# Shaping a helical minibinder against FlaF

The target is the flagellar biosynthesis regulator FlaF from Fodinicurvata, possibly a single domain of it: MMMQNQSAVAAYAMAGEAVRTDRSRERDAVARVTRMLKEARESGDRVETAKAVATQYRLWSMFFTDLSVPGNSLPEQLRKQLTTISAVVLQNADYKPGEEVDFEFHINVNEAIMEGLQGG

The starting binder has 89 residues: MISRLEYIILKLYALALEKLIDKLDEEDPDDPESKRAKRILKRLKRLSEKIVKEYEENGGKPDPELLSEFYEVQEDISDIVDFVFFRRR

Co-folded model of the target and the binder:
Amino acid sequence: MMMQNQSAVAAYAMAGEAVRTDRSRERDAVARVTRMLKEARESGDRVETAKAVATQYRLWSMFFTDLSVPGNSLPEQLRKQLTTISAVVLQNADYKPGEEVDFEFHINVNEAIMEGLQGG
Amino acid sequence: MISRLEYIILKLYALALEKLIDKLDEEDPDDPESKRAKRILKRLKRLSEKIVKEYEENGGKPDPELLSEFYEVQEDISDIVDFVFFRRR
Repeated sequence: MMMQNQSAVAAYAMAGEAVRTDRSRERDAVARVTRMLKEARESGDRVETAKAVATQYRLWSMFFTDLSVPGNSLPEQLRKQLTTISAVVLQNADYKPGEEVDFEFHINVNEAIMEGLQGG
Repeated sequence: MISRLEYIILKLYALALEKLIDKLDEEDPDDPESKRAKRILKRLKRLSEKIVKEYEENGGKPDPELLSEFYEVQEDISDIVDFVFFRRR
């Protein structure tokens, strides 16, 4: 079997039942990262912040890679929007030394994606 | 007509567009290409927010001309993203 390279973000745009299990696993992963971000925000701990942001980066790198796969079935306009969102998230998770993390941006993005993964 | 999923993504898009605008304001506010990109981003953000507001008020049936304008302006987004993220210092 080919390695799964389609992210839950791409899958939910299809409104298909065939990827429901993948959406659940991706939603759980997003929820874990979001909790890490919220806890780092509350504690103010630099190590916890670095771990949360690195995990956010890895998560959204997977989404960005999957959006770049030729032949994905997303509507073109939605793909442009999701690609733009992913690029911005990655840039803001590519943590610059001495700069503060915009926790609210990351948390808001993740919570909206989780809402979309639950389906309408 | 937009779906609930499209509405959710559009809200995220508006947030992402704001980040791009802020980055251009911080790095090269007076550069002509940055100003052009920022004008397009501001227009996209405004249109996105308008569509989101219409969804919230009217249940997902925004003005078709508004959607058409939004999609037309969005044709430039890939080039703008490349410009913002792949510029030399």

The site is mostly helical. The target's Leu78, Leu82, Ile85, Val88, Phe105, Val109, Ala112 and Ile113 form a hydrophobic strip, bordered by Gln77, Lys80, Gln81, Asp102 and Glu115. The binder lays helix 1 along the strip and helix 3 beside it. All structures here, and all calls on whether binding rises, falls or holds, come from computation rather than measurement. Each mutant is compared with the template, the best design so far.

## The face of helix 1

What I8Y+A16L produces is much weaker predicted binding. At binder position 8, tyrosine trades the target's Ala112 for Gly116 and keeps Glu115. Leu16 meets the target's Ile85 and Val88 as alanine did, but the binder's Lys19 and Leu20 lose Val88. Added bulk may prop the helix away, though either change could be responsible.

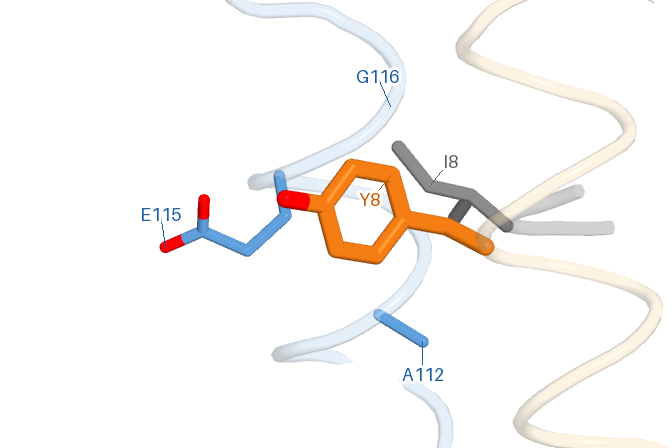
I8Y beside the target's Ala112, Glu115 and Gly116, with the old side chain gray, the new one orange and target residues blue. Each close-up shows one of several predicted models, with close polar atoms joined by dashes; the text follows the consensus of the predictions, so the two can differ.

The predicted outcome of I8Q+Y13N is a loss of binding. The binder's Gln8 hydrogen-bonds to the target's Glu115, and Asn13 to its Gln81. However, Asn13 lacks tyrosine's contact with the target's Thr84, and the binder's Gln74 loses hydrogen bonds to Gln81 and the Gln77 backbone. The new polar contacts apparently do not compensate.

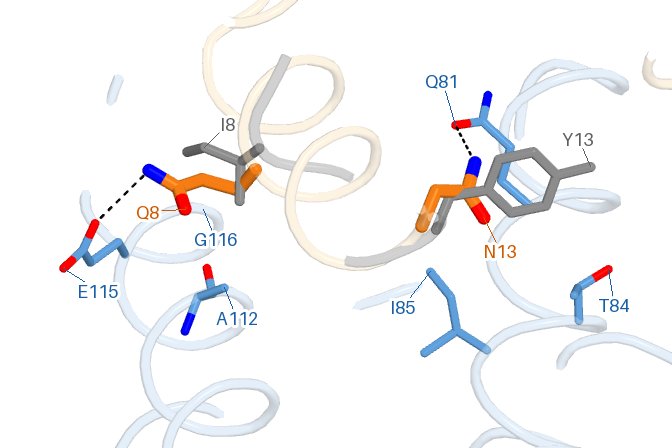
I8Q and Y13N with the target's Gln81, Thr84, Ile85, Ala112, Glu115 and Gly116.

## The ends and middle of the interface

For L5F+F85L, the computed verdict is improved binding. The binder's Phe5 keeps leucine's contact with the target's Gly116 and also reaches Leu78, which the binder's Glu6 now meets too. Leu85 covers the target's Ala87, Val88 and Gln91 just as phenylalanine did. I suspect the ring at position 5, although the pair cannot prove it. Both changes enter the template.

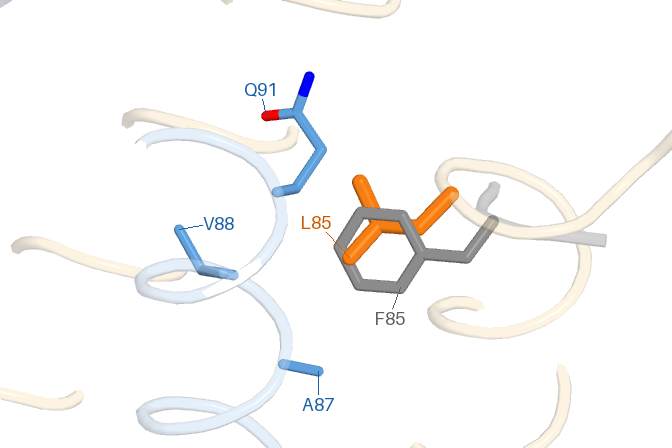
F85L against the target's Ala87, Val88 and Gln91.

The way I read the prediction, Y13M+Y71H is a non-event for binding. The binder's Met13 still lies against the target's Gln81 and Thr84, and His71 against Gln77. A long, uncharged side chain seems able to stand in for Tyr13. The template stays.

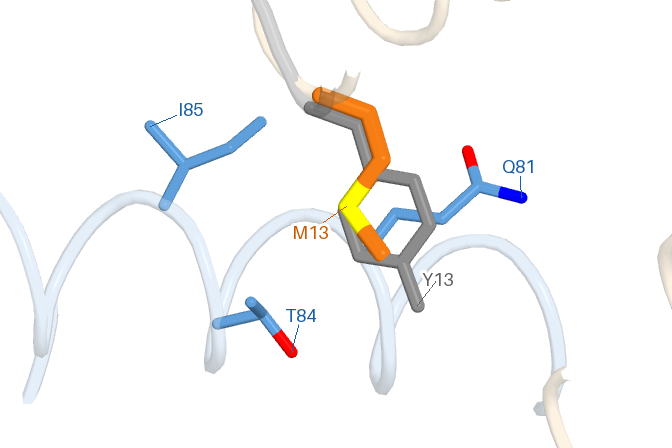
Y13M near the target's Gln81, Thr84 and Ile85.

With L12A+Y13R, the binder is expected to hold the target far more loosely. Its Leu12 nestled among the target's Ile85, Val109, Ala112 and Ile113, whereas alanine only grazes that patch. Arg13 keeps the target's Gln81 and Thr84 and adds Ile85, but brings positive charge toward the Lys80 region, and the binder's Gln74 again loses hydrogen bonds. Either change could be costly.

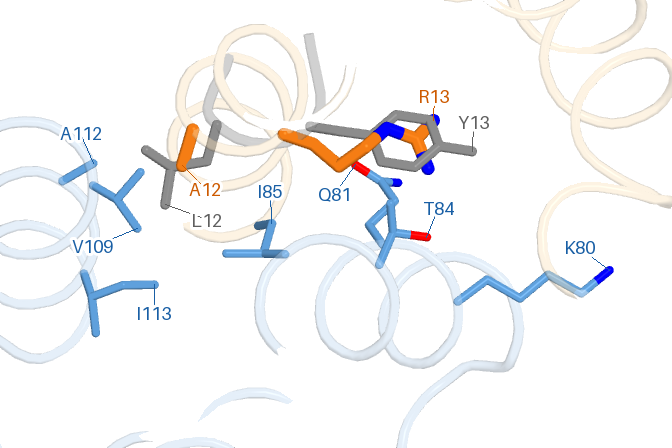
L12A and Y13R with the target's Lys80, Gln81, Thr84, Ile85, Val109, Ala112 and Ile113.

Q74L+L85I produces weaker binding in the model. The binder's Gln74 hydrogen-bonded to the target's Gln77, both backbone and side chain, and to Gln81. Leucine cannot do this and merely brushes Gln81. Ile85 on the binder also gives up the target's Ala87. The lost amide is my likelier explanation.

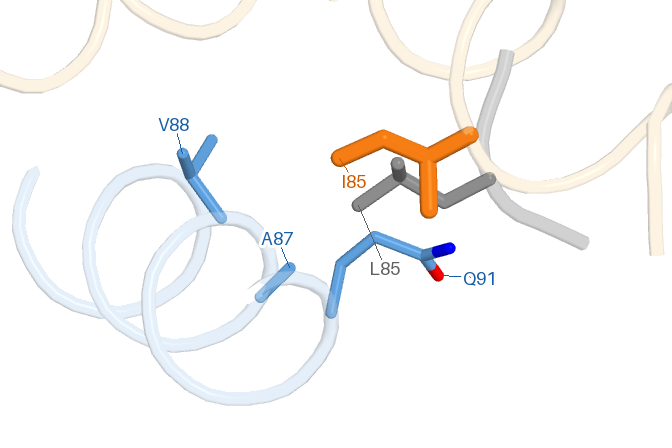
L85I beside the target's Ala87, Val88 and Gln91.

The outcome of L12F+Y13T is a large predicted loss. Despite its size, the binder's Phe12 keeps only the target's Ile85 and Ala112, suggesting that the ring fits poorly. Thr13 exchanges tyrosine's packing for a hydrogen bond to the target's Gln81, while the binder's Gln74 loses its own bond to that residue.

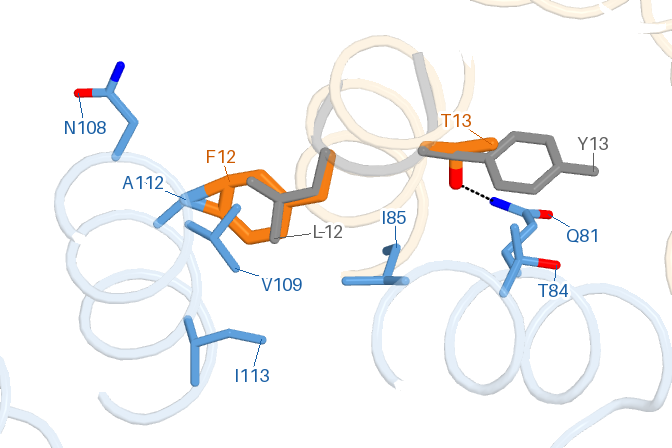
L12F and Y13T with the target's Gln81, Thr84, Ile85, Asn108, Val109, Ala112 and Ile113.

For E6Y+Y13K, the modelled verdict is much worse binding. The binder's Tyr6 finds no stable partner where glutamate met the target's Leu78, and Lys13 only skims Gln81, Thr84 and Ile85. Short polar or positively charged residues at binder position 13 have accompanied a loss every time, though always alongside another change.

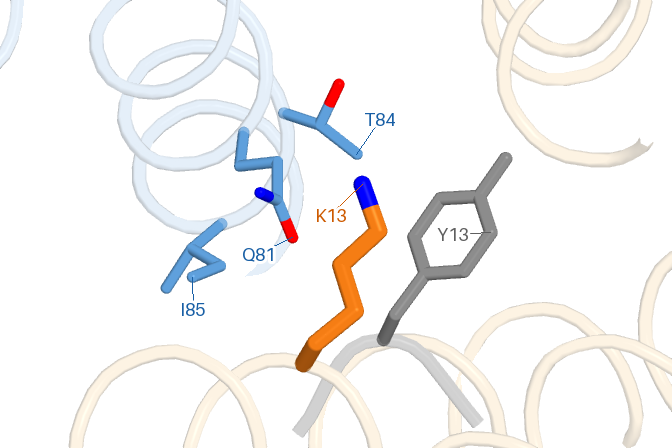
Y13K near the target's Gln81, Thr84 and Ile85.

## Helix 1 from Glu115 to Asp102 of the target

I read F5L+K19H as a loss for predicted binding. Back at leucine, binder position 5 leaves the target's Leu78 and Gly116 for its Tyr12 and Ala13. The binder's His19 retains the target's Val88 and Phe105, but the shorter, mostly neutral side chain lacks lysine's salt bridge to Asp102. Both losses could matter.

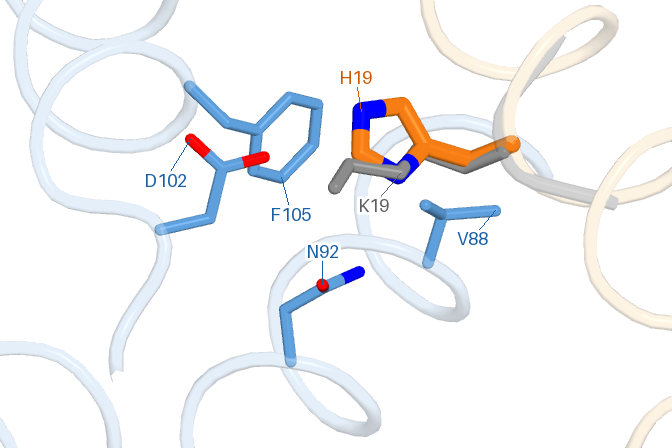
K19H among the target's Val88, Asn92, Asp102 and Phe105.

Once I8Q+L12A is adopted, the binder is predicted to bind more tightly. Its Gln8 trades the target's Ala112 for Gly116 and keeps Glu115, while Ala12 retains Ile85 and Val109. Meanwhile the binder's Arg4 gains a hydrogen bond to the Glu115 backbone, Tyr13 reaches Ile85, and Leu15 reaches Phe105. Less hydrophobic bulk may let the helix settle differently. Each change earlier lost when paired with a replacement of Tyr13, which points suspicion at those replacements. Both now join the template.

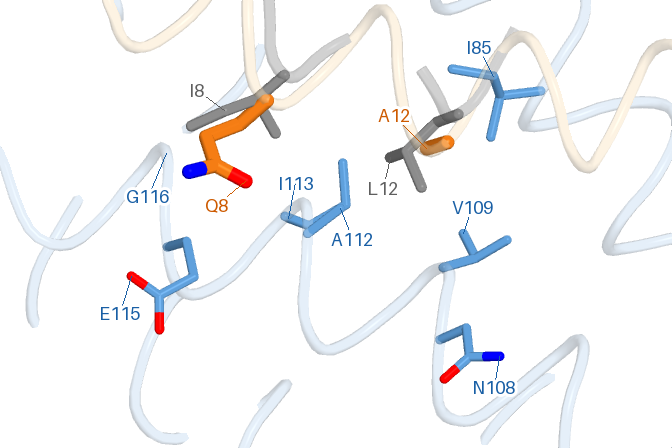
L12A and I8Q with the target's Ile85, Asn108, Val109, Ala112, Ile113, Glu115 and Gly116.

## The rim

What R4E+L85F produces is essentially unaltered predicted binding. The binder's Glu4 drops arginine's salt bridge and backbone hydrogen bond with the target's Glu115, so these seem dispensable, perhaps because water competes for them. Phe85 meets the same target residues as leucine: Ala87, Val88 and Gln91.

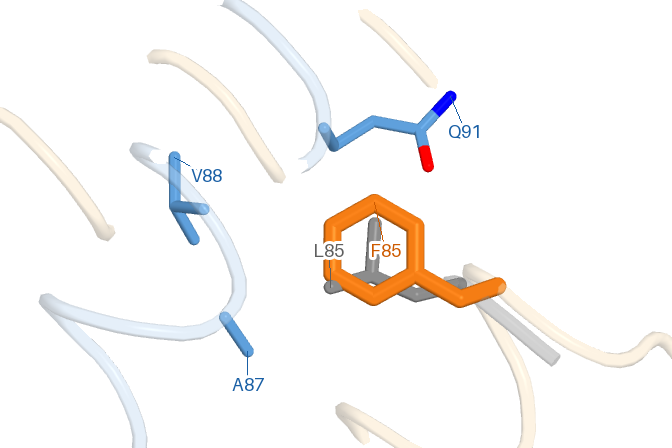
L85F against the target's Ala87, Val88 and Gln91.

The computed outcome of L10I+Y71W is no appreciable shift. Binder position 10 only grazes the target's Gln81 with either side chain, and Trp71 rests on Gln77 as tyrosine did. The larger ring finds no additional partner.

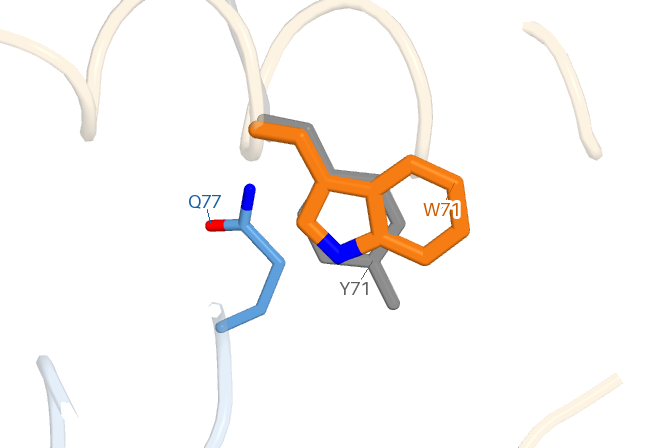
Y71W beside the target's Gln77.

For Q8K+I9V, the predicted verdict is steady binding. The binder's Lys8 keeps glutamine's contacts and forms a salt bridge with the target's Glu115, but Arg4 loses its own, so this looks like an exchange of partners. Val9, though smaller than isoleucine, still reaches the target's Leu78 and Leu82.

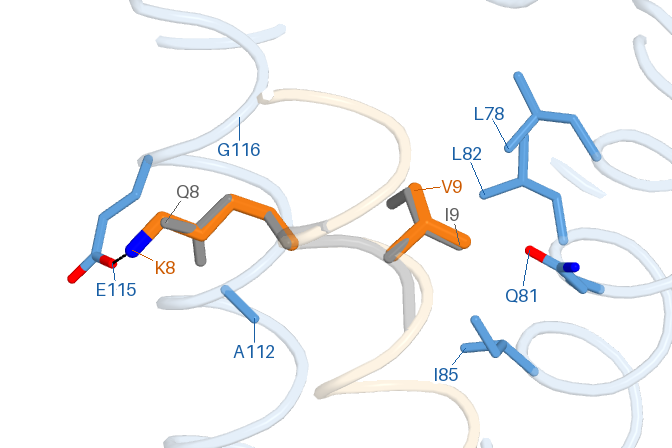
I9V and Q8K with the target's Leu78, Gln81, Leu82, Ile85, Ala112, Glu115 and Gly116.

As I read the model, R4H+I9V also leaves binding about where it was. The binder's His4 replaces arginine's polar bonds with a light touch on the target's Glu115 and Gly116. Val9 again preserves the Leu78 and Leu82 contacts, and the binder's Phe5 picks up the target's Leu117.

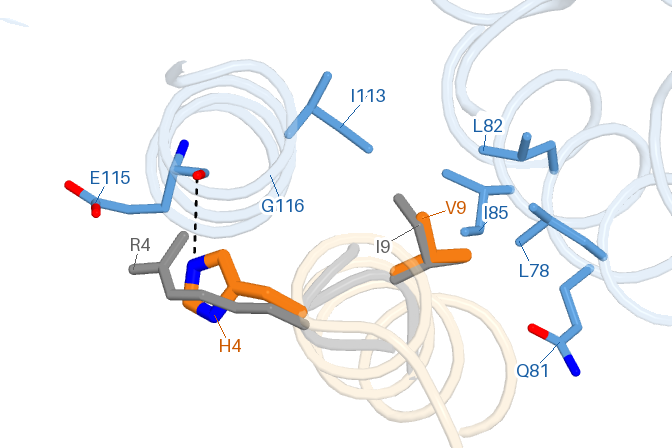
I9V and R4H with the target's Leu78, Gln81, Leu82, Ile85, Ile113, Glu115 and Gly116.

## Side chains on and around the strip

With F5M+L20Y, the binder is expected to bind more loosely. In the template, its Phe5 spans the target's Tyr12, Leu78 and Gly116, while methionine keeps only Gly116. The binder's Tyr20 retains the target's Val88 and adds Gln91, but Leu15 loses Phe105. As with leucine at position 5, removing the ring is a plausible cause, though it is not isolated.

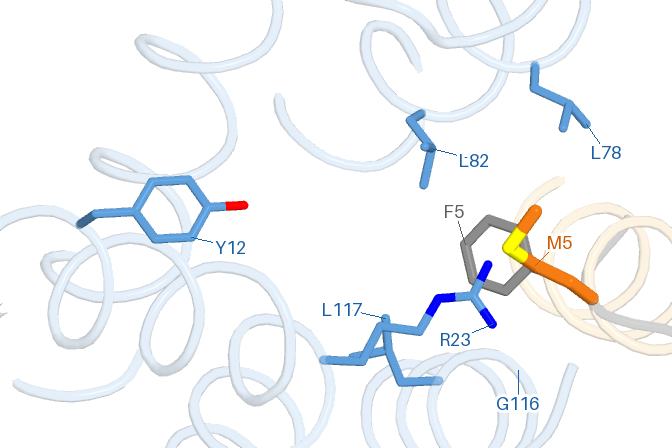
F5M near the target's Tyr12, Arg23, Leu78, Leu82, Gly116 and Leu117.

Q8N+F70L produces about the same modelled binding. The binder's shorter Asn8 still meets the target's Glu115 and Gly116. Leu70 makes only slight contact with the target's Gln81, where phenylalanine sat, so that ring appears to contribute little.

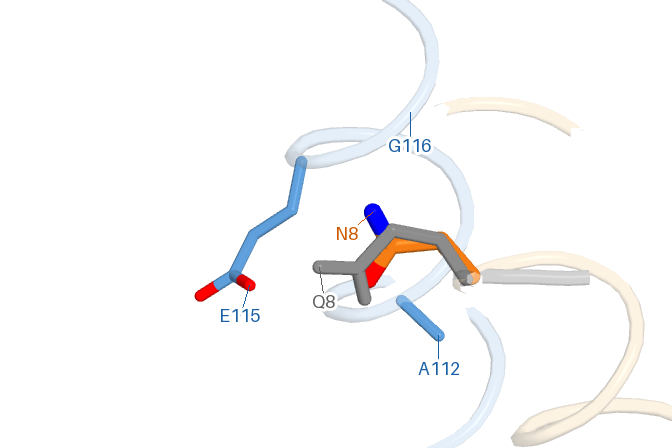
Q8N beside the target's Ala112, Glu115 and Gly116.

The predicted outcome of S78Q+L85F is little difference. The binder's Ser78 had no stable partner, and glutamine just brushes the target's Lys80. Phe85 again matches leucine's contacts. This second neutral return to phenylalanine supports the inference that L5F drove the gain from L5F+F85L.

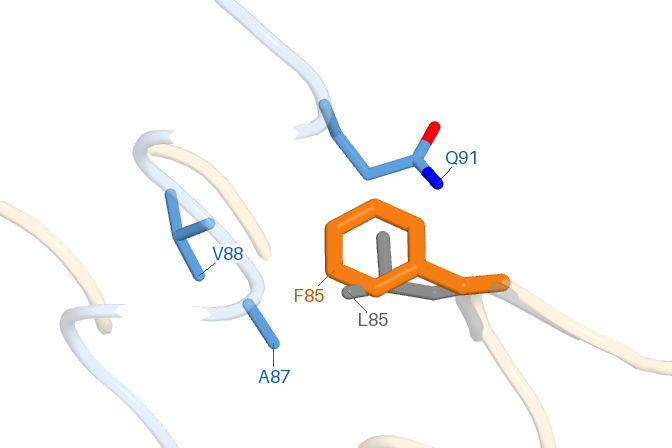
L85F with the target's Ala87, Val88 and Gln91.

For R4I+A12K, the computed verdict is worse binding. The binder's Ile4 leaves the target's Glu115 and only grazes Gly119. Lys12 loses the target's Ile85 and lies against Asn108, Val109 and Ala112, while the binder's Leu15 loses Asn108 and Val109. Since other replacements of Arg4 were tolerated, I suspect the long, charged lysine on this largely nonpolar patch.

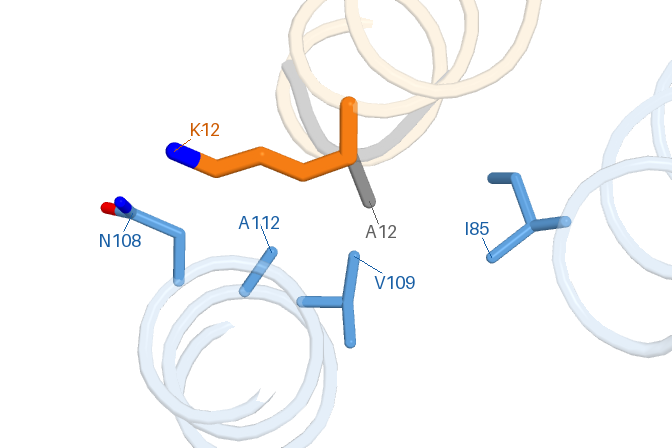
A12K among the target's Ile85, Asn108, Val109 and Ala112.

## What FlaF wants from a binder

The best design carries L5F+I8Q+L12A+F85L. It is predicted to bind far better than the starting binder, with a confidently modelled interface.

Its sequence is: MISRFEYQILKAYALALEKLIDKLDEEDPDDPESKRAKRILKRLKRLSEKIVKEYEENGGKPDPELLSEFYEVQEDISDIVDFVLFRRR

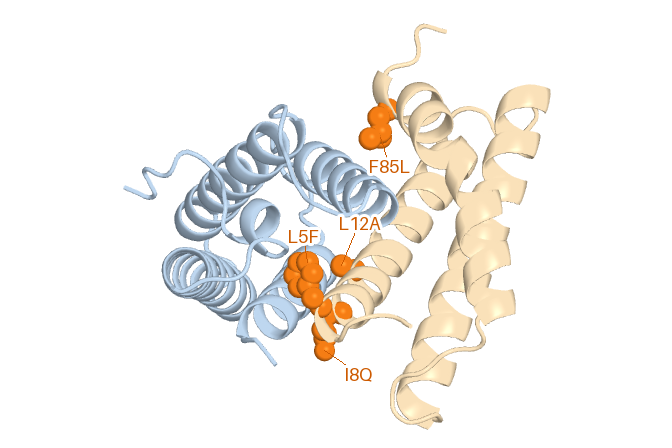
The final complex, with the target pale blue, the binder pale orange and side chains that differ from the start as orange spheres.

Since every mutant carries two changes, preferences at single positions remain inferences. On binder helix 1, the predictions favor an aromatic ring at position 5, across the target's Leu78 and Gly116, and isoleucine or valine at 9, on Leu78 and Leu82. They favor alanine at 12, paired with a polar residue at 8 beside the target's Glu115. Position 13 suits a large, uncharged side chain, tyrosine or methionine, over the target's Gln81 and Thr84. The binder's Leu15, Ala16 and Leu20 cover more of the strip, and Lys19 is worth keeping for the target's Asp102.

On binder helix 3, the predictions favor Gln74 for its hydrogen bonds to the target's Gln77 and Gln81, and leucine or phenylalanine at 85. Binder positions 4, 10, 70, 71 and 78 look permissive.

The predictions argue against short polar or positively charged residues at binder position 13, phenylalanine or lysine at 12, and combined bulk at 8 and 16. Overall they favor a helix that fits the hydrophobic strip without crowding it, and show little reward for extra contacts at the rim.